# Tuning a minibinder against a response regulator

The target is a two-component system response regulator from *Marinilabilia rubra*, possibly a single domain of it: MLEKNRKAMAKRIIIVDDSESTRYVVKLALAQTDATIIEASDGTEALELFDGRKVDLLITDFNMPEMNGDELIRAVRKNDNYLETPILLLTGKEKEFSDNQLMNELRGWIKKPFIKDSFVKEVKNCLYQESLCCR

The starting binder has 72 residues: MSEEEIKEIIRNTSLDVYDIFKRVKEIAKERGWPEEKIDDLFFLLLNLKFFAEEADKESAISLAKYIIEKLQ

Predicted complex (target, then binder):
Amino acid sequence: MLEKNRKAMAKRIIIVDDSESTRYVVKLALAQTDATIIEASDGTEALELFDGRKVDLLITDFNMPEMNGDELIRAVRKNDNYLETPILLLTGKEKEFSDNQLMNELRGWIKKPFIKDSFVKEVKNCLYQESLCCR
Amino acid sequence: MSEEEIKEIIRNTSLDVYDIFKRVKEIAKERGWPEEKIDDLFFLLLNLKFFAEEADKESAISLAKYIIEKLQ
């Protein structure tokens, strides 16, 4: 009983990116963690995953068709269950999030391409540190 | 490109991703590939280099196979 409960409490990470290749690389980088990785290809699909179930980390791209990253982040934050959910922006374009309002909603950002060890370290930092960590 | 050729590329630490991308970009433009698809391939090749340099052979092999499937 207790062993099943520990396994059922695996971290739940949502990755949102319209690129199958990006999602594949992220899953490879996180393959040695015990986190459950759930994919979405756009913001609309992603929002369906924020249904009251626990989300330990949202990793999202900024430029996506239909609903871009800032629209997704705003929608996620309107749900009281996810006010404190850490959000990492995984993007190749730093200047698109120079708006301070968007930066206030992010735990951080990682430029593509990434170094695996640094990426995994940042993800684990979001998953296992609850304090507000200034980075 | 065969699986054996991919493994040889991974073992060859002298690979320069910019040289490979430059060659692939020329071929892709000749084939009429859209710029987005070319950029995607560059992203994959660059990450293959990172995984290979980190000595994560299983991930590097998996990514190389994925790249070959995308080139089909």

The site spans a target helix carrying E20, S21, T22, Y24, V25 and L28, and a neighbouring stretch from P113 to D117. The binder meets it with helices 3 and 4. All structures and outcomes here are computed, so each verdict reflects a modelled interface and not a laboratory measurement.

## Design 1: L46I

Binder L46, in helix 3, rests on target P113. What happens if it becomes isoleucine?

Predicted binding hardly moves, and the starting design remains the running best. I46 also touches P113, so either branched hydrocarbon seems to suit the proline ring.

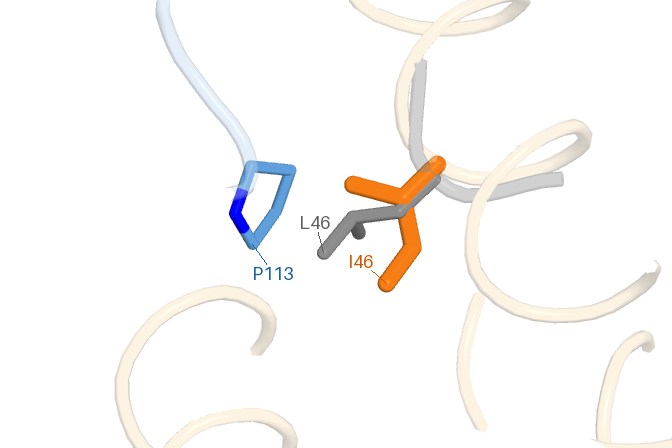
L46I beside target P113, with the old side chain gray, the new one orange and the target blue. These views use one predicted model apiece and draw its polar contacts as dashes; a bond that most other predictions lack is treated as absent in the text.

## Design 2: E54F and L63Y

Binder E54 lies near the like-charged target D117, while L63 in helix 4 packs against target Y24 and L28. How do aromatics fare in both places?

The pair is predicted to destabilize the complex severely and is dropped. No reliable pose emerges. Tyrosine may crowd the space leucine filled, but either change could be responsible.

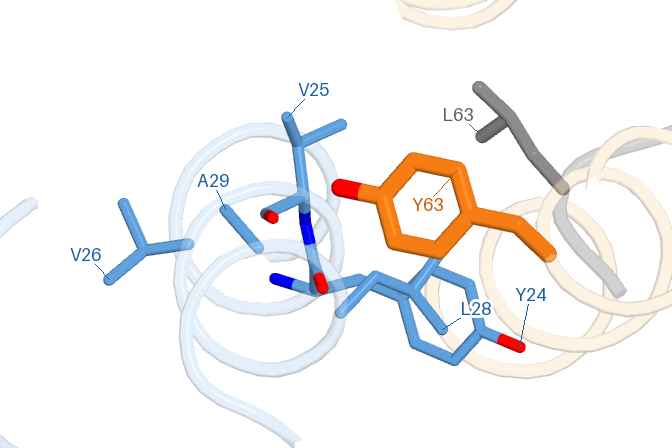
L63Y laid onto the earlier pose, near target Y24, V25 and L28.

## Design 3: W33F, N47Q and Y66Q

Binder W33, in a loop, has no steady target contact. N47 touches target V25, and Y66 packs on and hydrogen-bonds to target E20 and S21 while also touching Y24. What follows from replacing all three?

Binding is predicted to be far worse, so none is kept. The model cannot place the binder confidently. Losing the ring at 66 is one plausible cause, lengthening residue 47 another.

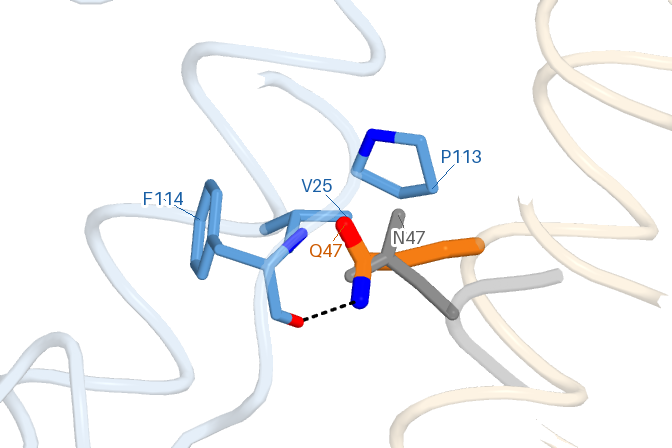
N47Q near target V25, P113 and F114.

## Design 4: D40L and Y66S

Binder D40, in helix 3, hydrogen-bonds to target S21, and Y66 covers target E20, S21 and Y24. What do leucine and serine do here?

They are predicted to destabilize the complex greatly and are discarded. The pose becomes uncertain. Leucine's side chain cannot hydrogen-bond and serine offers little packing surface, so both could contribute.

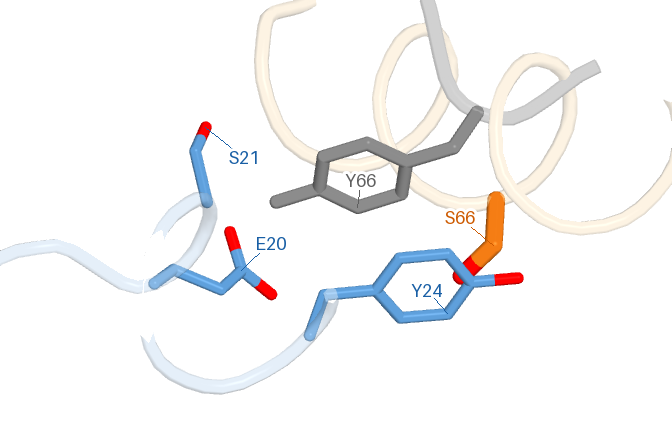
Y66S laid onto the earlier pose, facing target E20, S21 and Y24.

## Design 5: N12L

Binder N12 sits in helix 1, without steady target contact. What does leucine do at this position?

It is predicted to stabilize the complex, and this design becomes the running best. L12 makes no steady contact either. Elsewhere, binder E54 gains packing on target I115 and K116 and a hydrogen bond to the K116 backbone, while F51, L63 and Y66 each lose some contact. The effect is presumably indirect, perhaps because leucine favors a helix more than asparagine does.

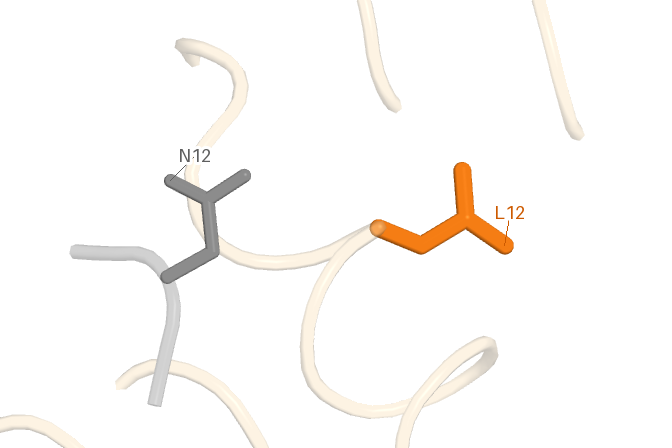
N12L with the old binder laid onto the new pose and no target residue near enough to draw.

## Design 6: V24L and Y66F

Binder V24, in helix 2, has no steady target contact, and Y66 now packs on target S21 and Y24. What comes of enlarging the valine and removing the tyrosine's hydroxyl?

This design is predicted to bind far better and takes over as the running best. F66 packs on target E20, S21 and Y24, while binder L24 stays off the interface. Binder F43, L46 and L63 pick up target F114, I115 and L28 respectively, though F43 and F50 lose other contacts. A plain ring may seat better on the target helix, but improved packing within the binder could matter too.

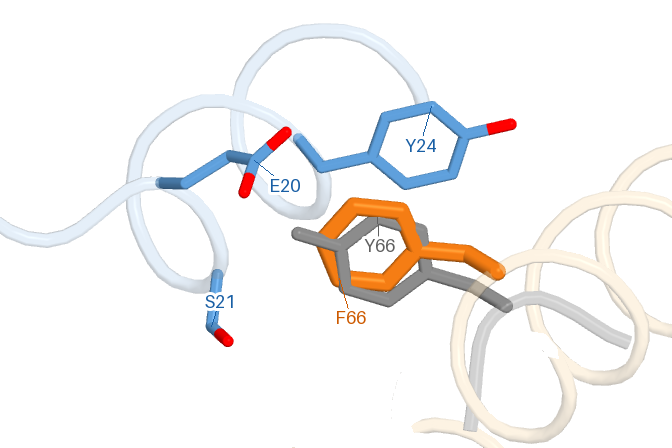
Y66F against target E20, S21 and Y24.

## Design 7: F43Y, F51Y and E54L

In helix 3, binder F43 touches target S21, T22, V25, P113 and F114. F51 packs on target L28 and K116, and E54 sits near target D117. How do two added hydroxyls and one less charge play out?

Predicted binding falls sharply, and the running best stands. Y43 loses S21 and F114, Y51 keeps its partners, and L54 finds no steady contact. Binder N47 also loses a hydrogen bond to the target F114 backbone. A hydroxyl may fit poorly at the enclosed position 43, though that change is not tested alone.

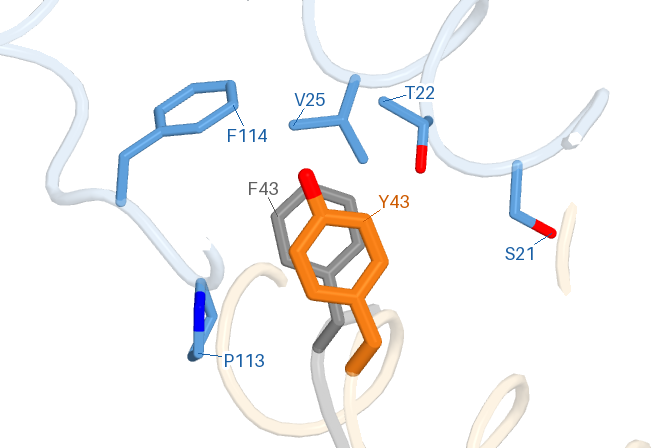
F43Y among target S21, T22, V25, P113 and F114.

## Design 8: F21K, L46I and F50H

Binder F21, in helix 2, has no steady target contact. L46 now touches target I115, and F50 lies against target I115, K116 and D117. What is the effect of lysine, isoleucine and histidine, respectively?

Together they are predicted to stabilize the complex, and all three enter the running best. H50 keeps packing on K116 and D117 and hydrogen-bonds to D117, while I46 spans P113 and I115. Binder K21 makes no steady contact, and binder D56 loses a salt bridge to K116. A polar ring plausibly suits this charged edge, but the credit cannot be divided.

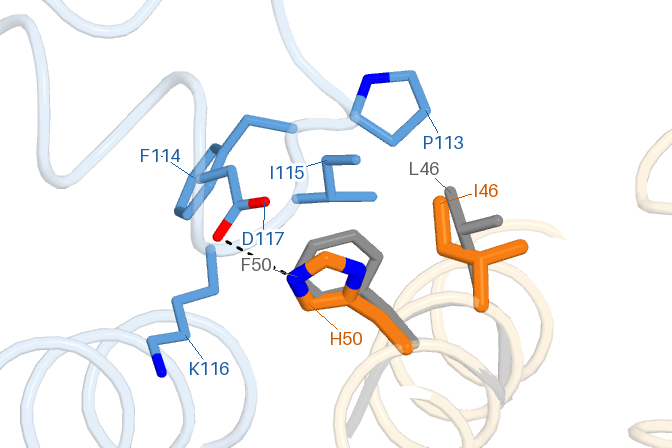
F50H and L46I along target P113 to D117.

## Design 9: L44N

Binder L44, in helix 3, packs on target S21. How does a polar asparagine compare?

It is predicted to bind much worse and is rejected. N44 does hydrogen-bond to S21, but binder N47 loses its bonds to the target backbone at F114 and K116, and F42 leaves target P113. The new bond and a few gains around binder 51 to 56 apparently cannot replace the seating that leucine provides.

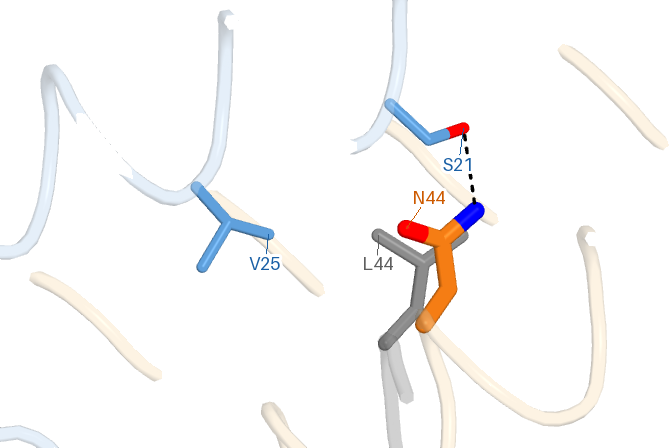
L44N near target S21 and V25.

## Design 10: F51Y

Binder F51 lies against target L28 and K116. What does tyrosine do here by itself?

Predicted stability is essentially unchanged, so F51 stays. Y51 keeps the same partners, and small gains at binder S59 and S62 accompany losses at N47. There seems to be room for a hydroxyl, which hints that design 7 suffered from its other changes.

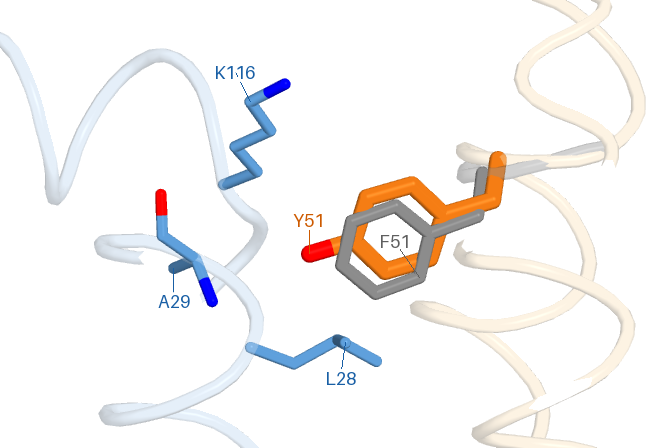
F51Y beside target L28, A29 and K116.

## Design 11: L63F

Binder L63 packs on target Y24 and L28. What if it grows to phenylalanine?

The change is predicted to destabilize the complex strongly and is not kept. F63 retains both partners and adds target V25, while binder S62 and K70 gain polar contacts. These contacts do not explain the loss. The ring may be too bulky, which would also fit L63Y in design 2.

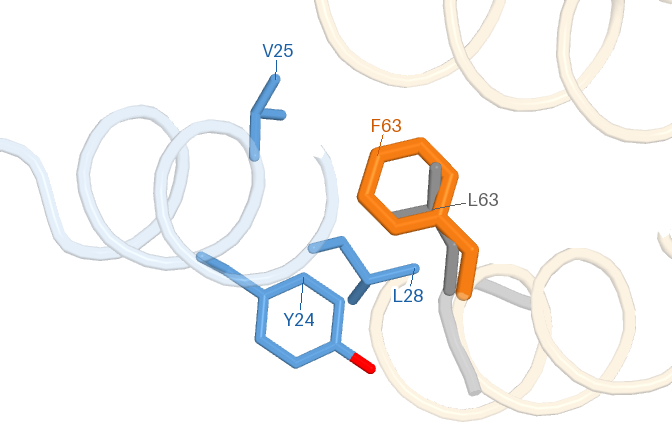
L63F against target Y24, V25 and L28.

## Design 12: F43M

Binder F43 bridges target S21, T22 and V25 on one side and P113 and F114 on the other. How does flexible methionine fare?

It is predicted to bind worse, and the running best holds. M43 touches target K112, P113 and F114 but lets go of the helix. Reaching both sides probably matters.

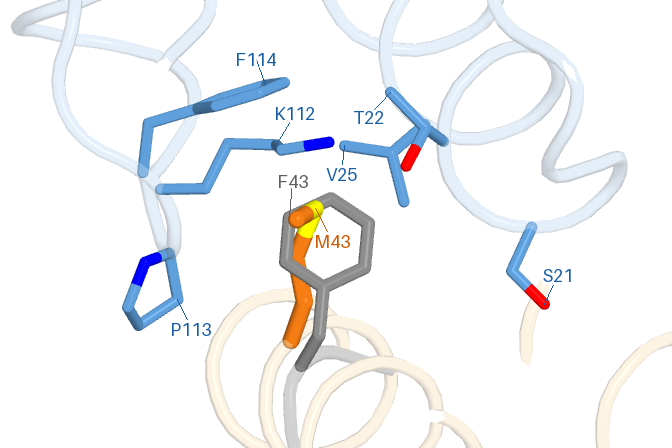
F43M among target S21, T22, V25, K112, P113 and F114.

## Design 13: F43L

What if the same binder F43, between the target's helix and loop, becomes leucine?

The prediction is about level with the running best, which keeps F43. L43 holds target T22, V25, P113 and F114, preserving the bridge, so aromaticity appears optional. Binder D40 shifts its hydrogen bond from target S21 to S19 here as it does with methionine, so that shift is unlikely to explain methionine's loss.

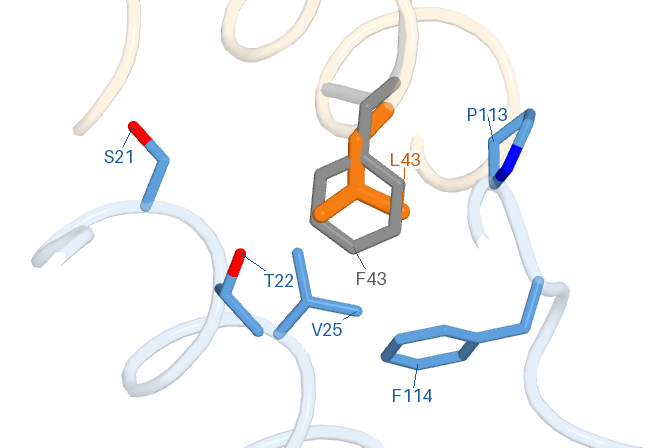
F43L between target T22 and V25 and target P113 and F114.

## Design 14: N47I, L63I and F66I

Binder N47 touches target V25 and hydrogen-bonds to the backbone of target F114 and K116. L63 packs on target Y24 and L28, and F66 on E20, S21 and Y24. What does isoleucine do at all three?

A large destabilization is predicted, and the changes are dropped. No dependable pose remains. Isoleucine can reproduce neither the amide's hydrogen bonds nor the ring's flat face, but the individual costs are unknown.

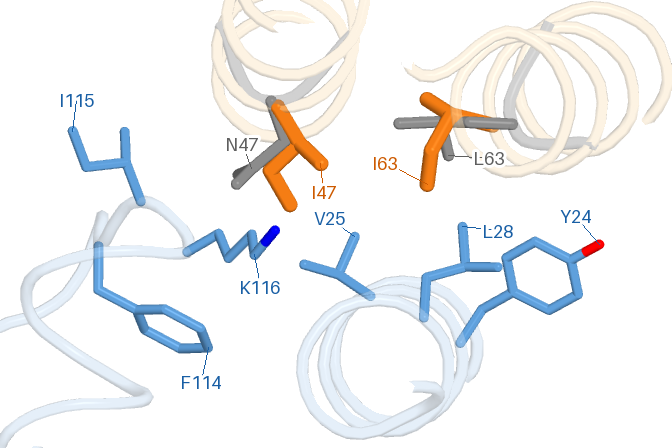
N47I and L63I laid onto the earlier pose, near target Y24, V25, L28, F114 and K116.

## Design 15: D40L and F51Y

Binder D40 hydrogen-bonds to target S21, and F51 touches target L28 and K116. How do leucine and tyrosine combine?

The pair is predicted to bind far worse and is set aside. The binder has no confident placement. Since F51Y alone is neutral on this background, D40L is the likely cause, probably because it removes the polar partner of S21.

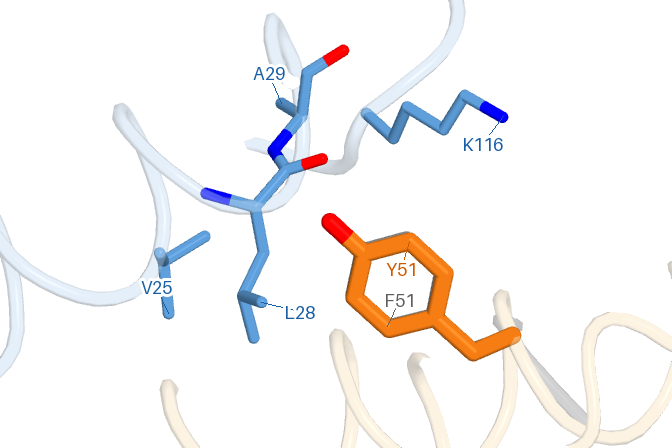
F51Y laid onto the earlier pose, near target V25, L28, A29 and K116.

## Design 16: D40V, H50Y and L63Y

Binder D40 and H50 hydrogen-bond to target S21 and D117 respectively, and L63 packs on target Y24 and L28. What happens with a valine and two tyrosines?

They are predicted to destabilize the complex heavily, and none is carried forward. The pose is again unresolved. A nonpolar residue at 40 and a ring at 63 both echo earlier losses, so H50Y cannot be judged.

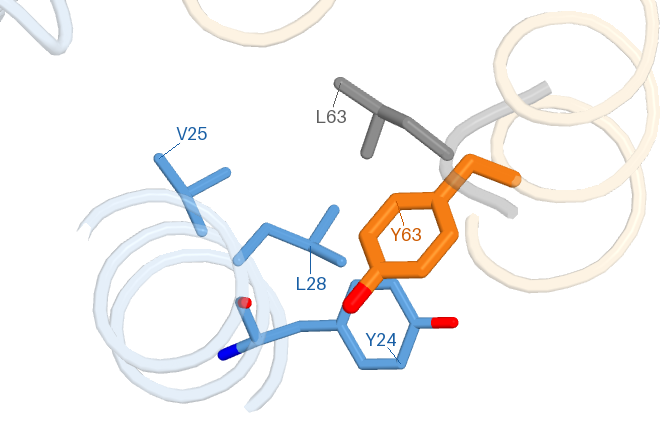
L63Y laid onto the earlier pose, beside target Y24, V25 and L28.

## Design 17: L44Q and F66Y

Binder L44 rests on target S21, and F66 on target E20, S21 and Y24. What if both become more polar?

Predicted binding drops steeply, leaving the running best in place. The model settles on no pose. The result agrees with L44N and reverses one change from design 6, suggesting that this patch prefers nonpolar cover, though neither change is isolated.

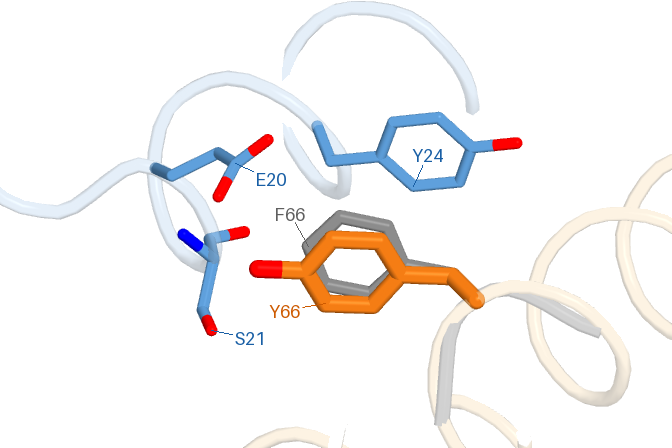
F66Y laid onto the earlier pose, facing target E20, S21 and Y24.

## Design 18: K70Y

Binder K70, near the end of helix 4, only grazes target E20 and S21. How does tyrosine fare there?

It is predicted to bind far worse, so lysine stays. Y70 makes no steady target contact, and the contacts hardly account for so large a loss. Positive charge near E20 may help even without a persistent salt bridge.

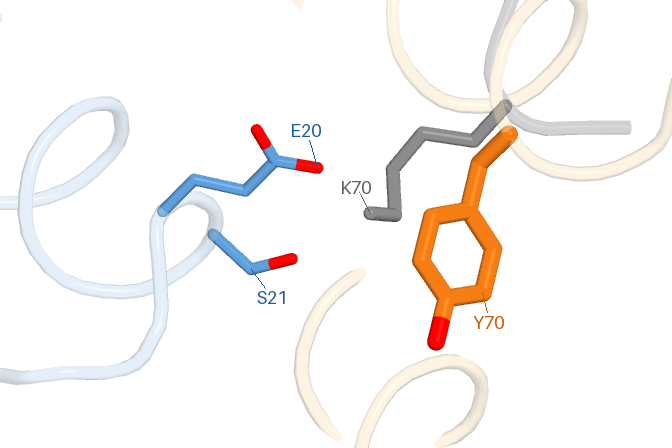
K70Y near target E20 and S21.

## Design 19: K70R

What if binder K70, with its slight contact to target E20 and S21, becomes arginine?

No appreciable change in binding is predicted, and the running best is retained. R70 forms a salt bridge with E20 and a hydrogen bond to S21. Keeping the charge may be enough, with the extra bonds bringing no net gain.

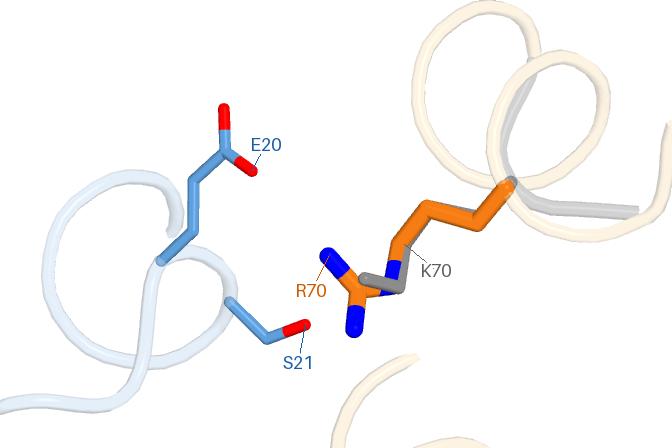
K70R near target E20 and S21.

## What this target wants from a binder

The overall best is design 8, which carries N12L, F21K, V24L, L46I, F50H and Y66F and is predicted to bind far better than the start.

Its sequence is: MSEEEIKEIIRLTSLDVYDIKKRLKEIAKERGWPEEKIDDLFFLLINLKHFAEEADKESAISLAKFIIEKLQ

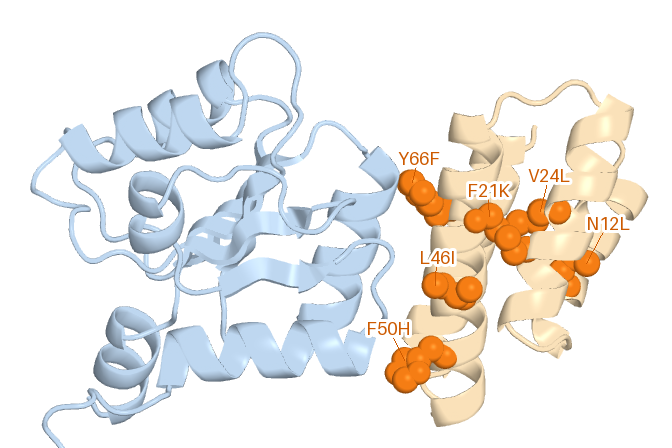
The final complex, with the target pale blue, the binder pale orange and the changed side chains as orange spheres.

The predictions favor a hydrophobic centre. Binder position 43 takes phenylalanine or leucine, bridging target T22 and V25 to P113 and F114. Leucine suits 44, over target S21, and 63, against target Y24 and L28. Position 46 accepts leucine or isoleucine, and 51 phenylalanine or tyrosine. The best design also has F66 across target E20, S21 and Y24, and benefits from L12 away from the interface.

Around that centre, the predictions favor specific polar partners: binder D40 for target S21, and lysine or arginine at 70 near target E20. N47, bonded to the target backbone at F114 and K116, and H50, bonded to target D117, also look worth keeping, though neither is tested alone.

They disfavor nonpolar residues at binder 40, methionine at 43, polar amides at 44, aromatic rings at 63 and tyrosine at 70. Every design that removes the ring at 66 also fares badly, always alongside other changes. Extra contacts alone are a poor guide to predicted binding, and keeping both the target's helix and its loop well seated appears to matter more.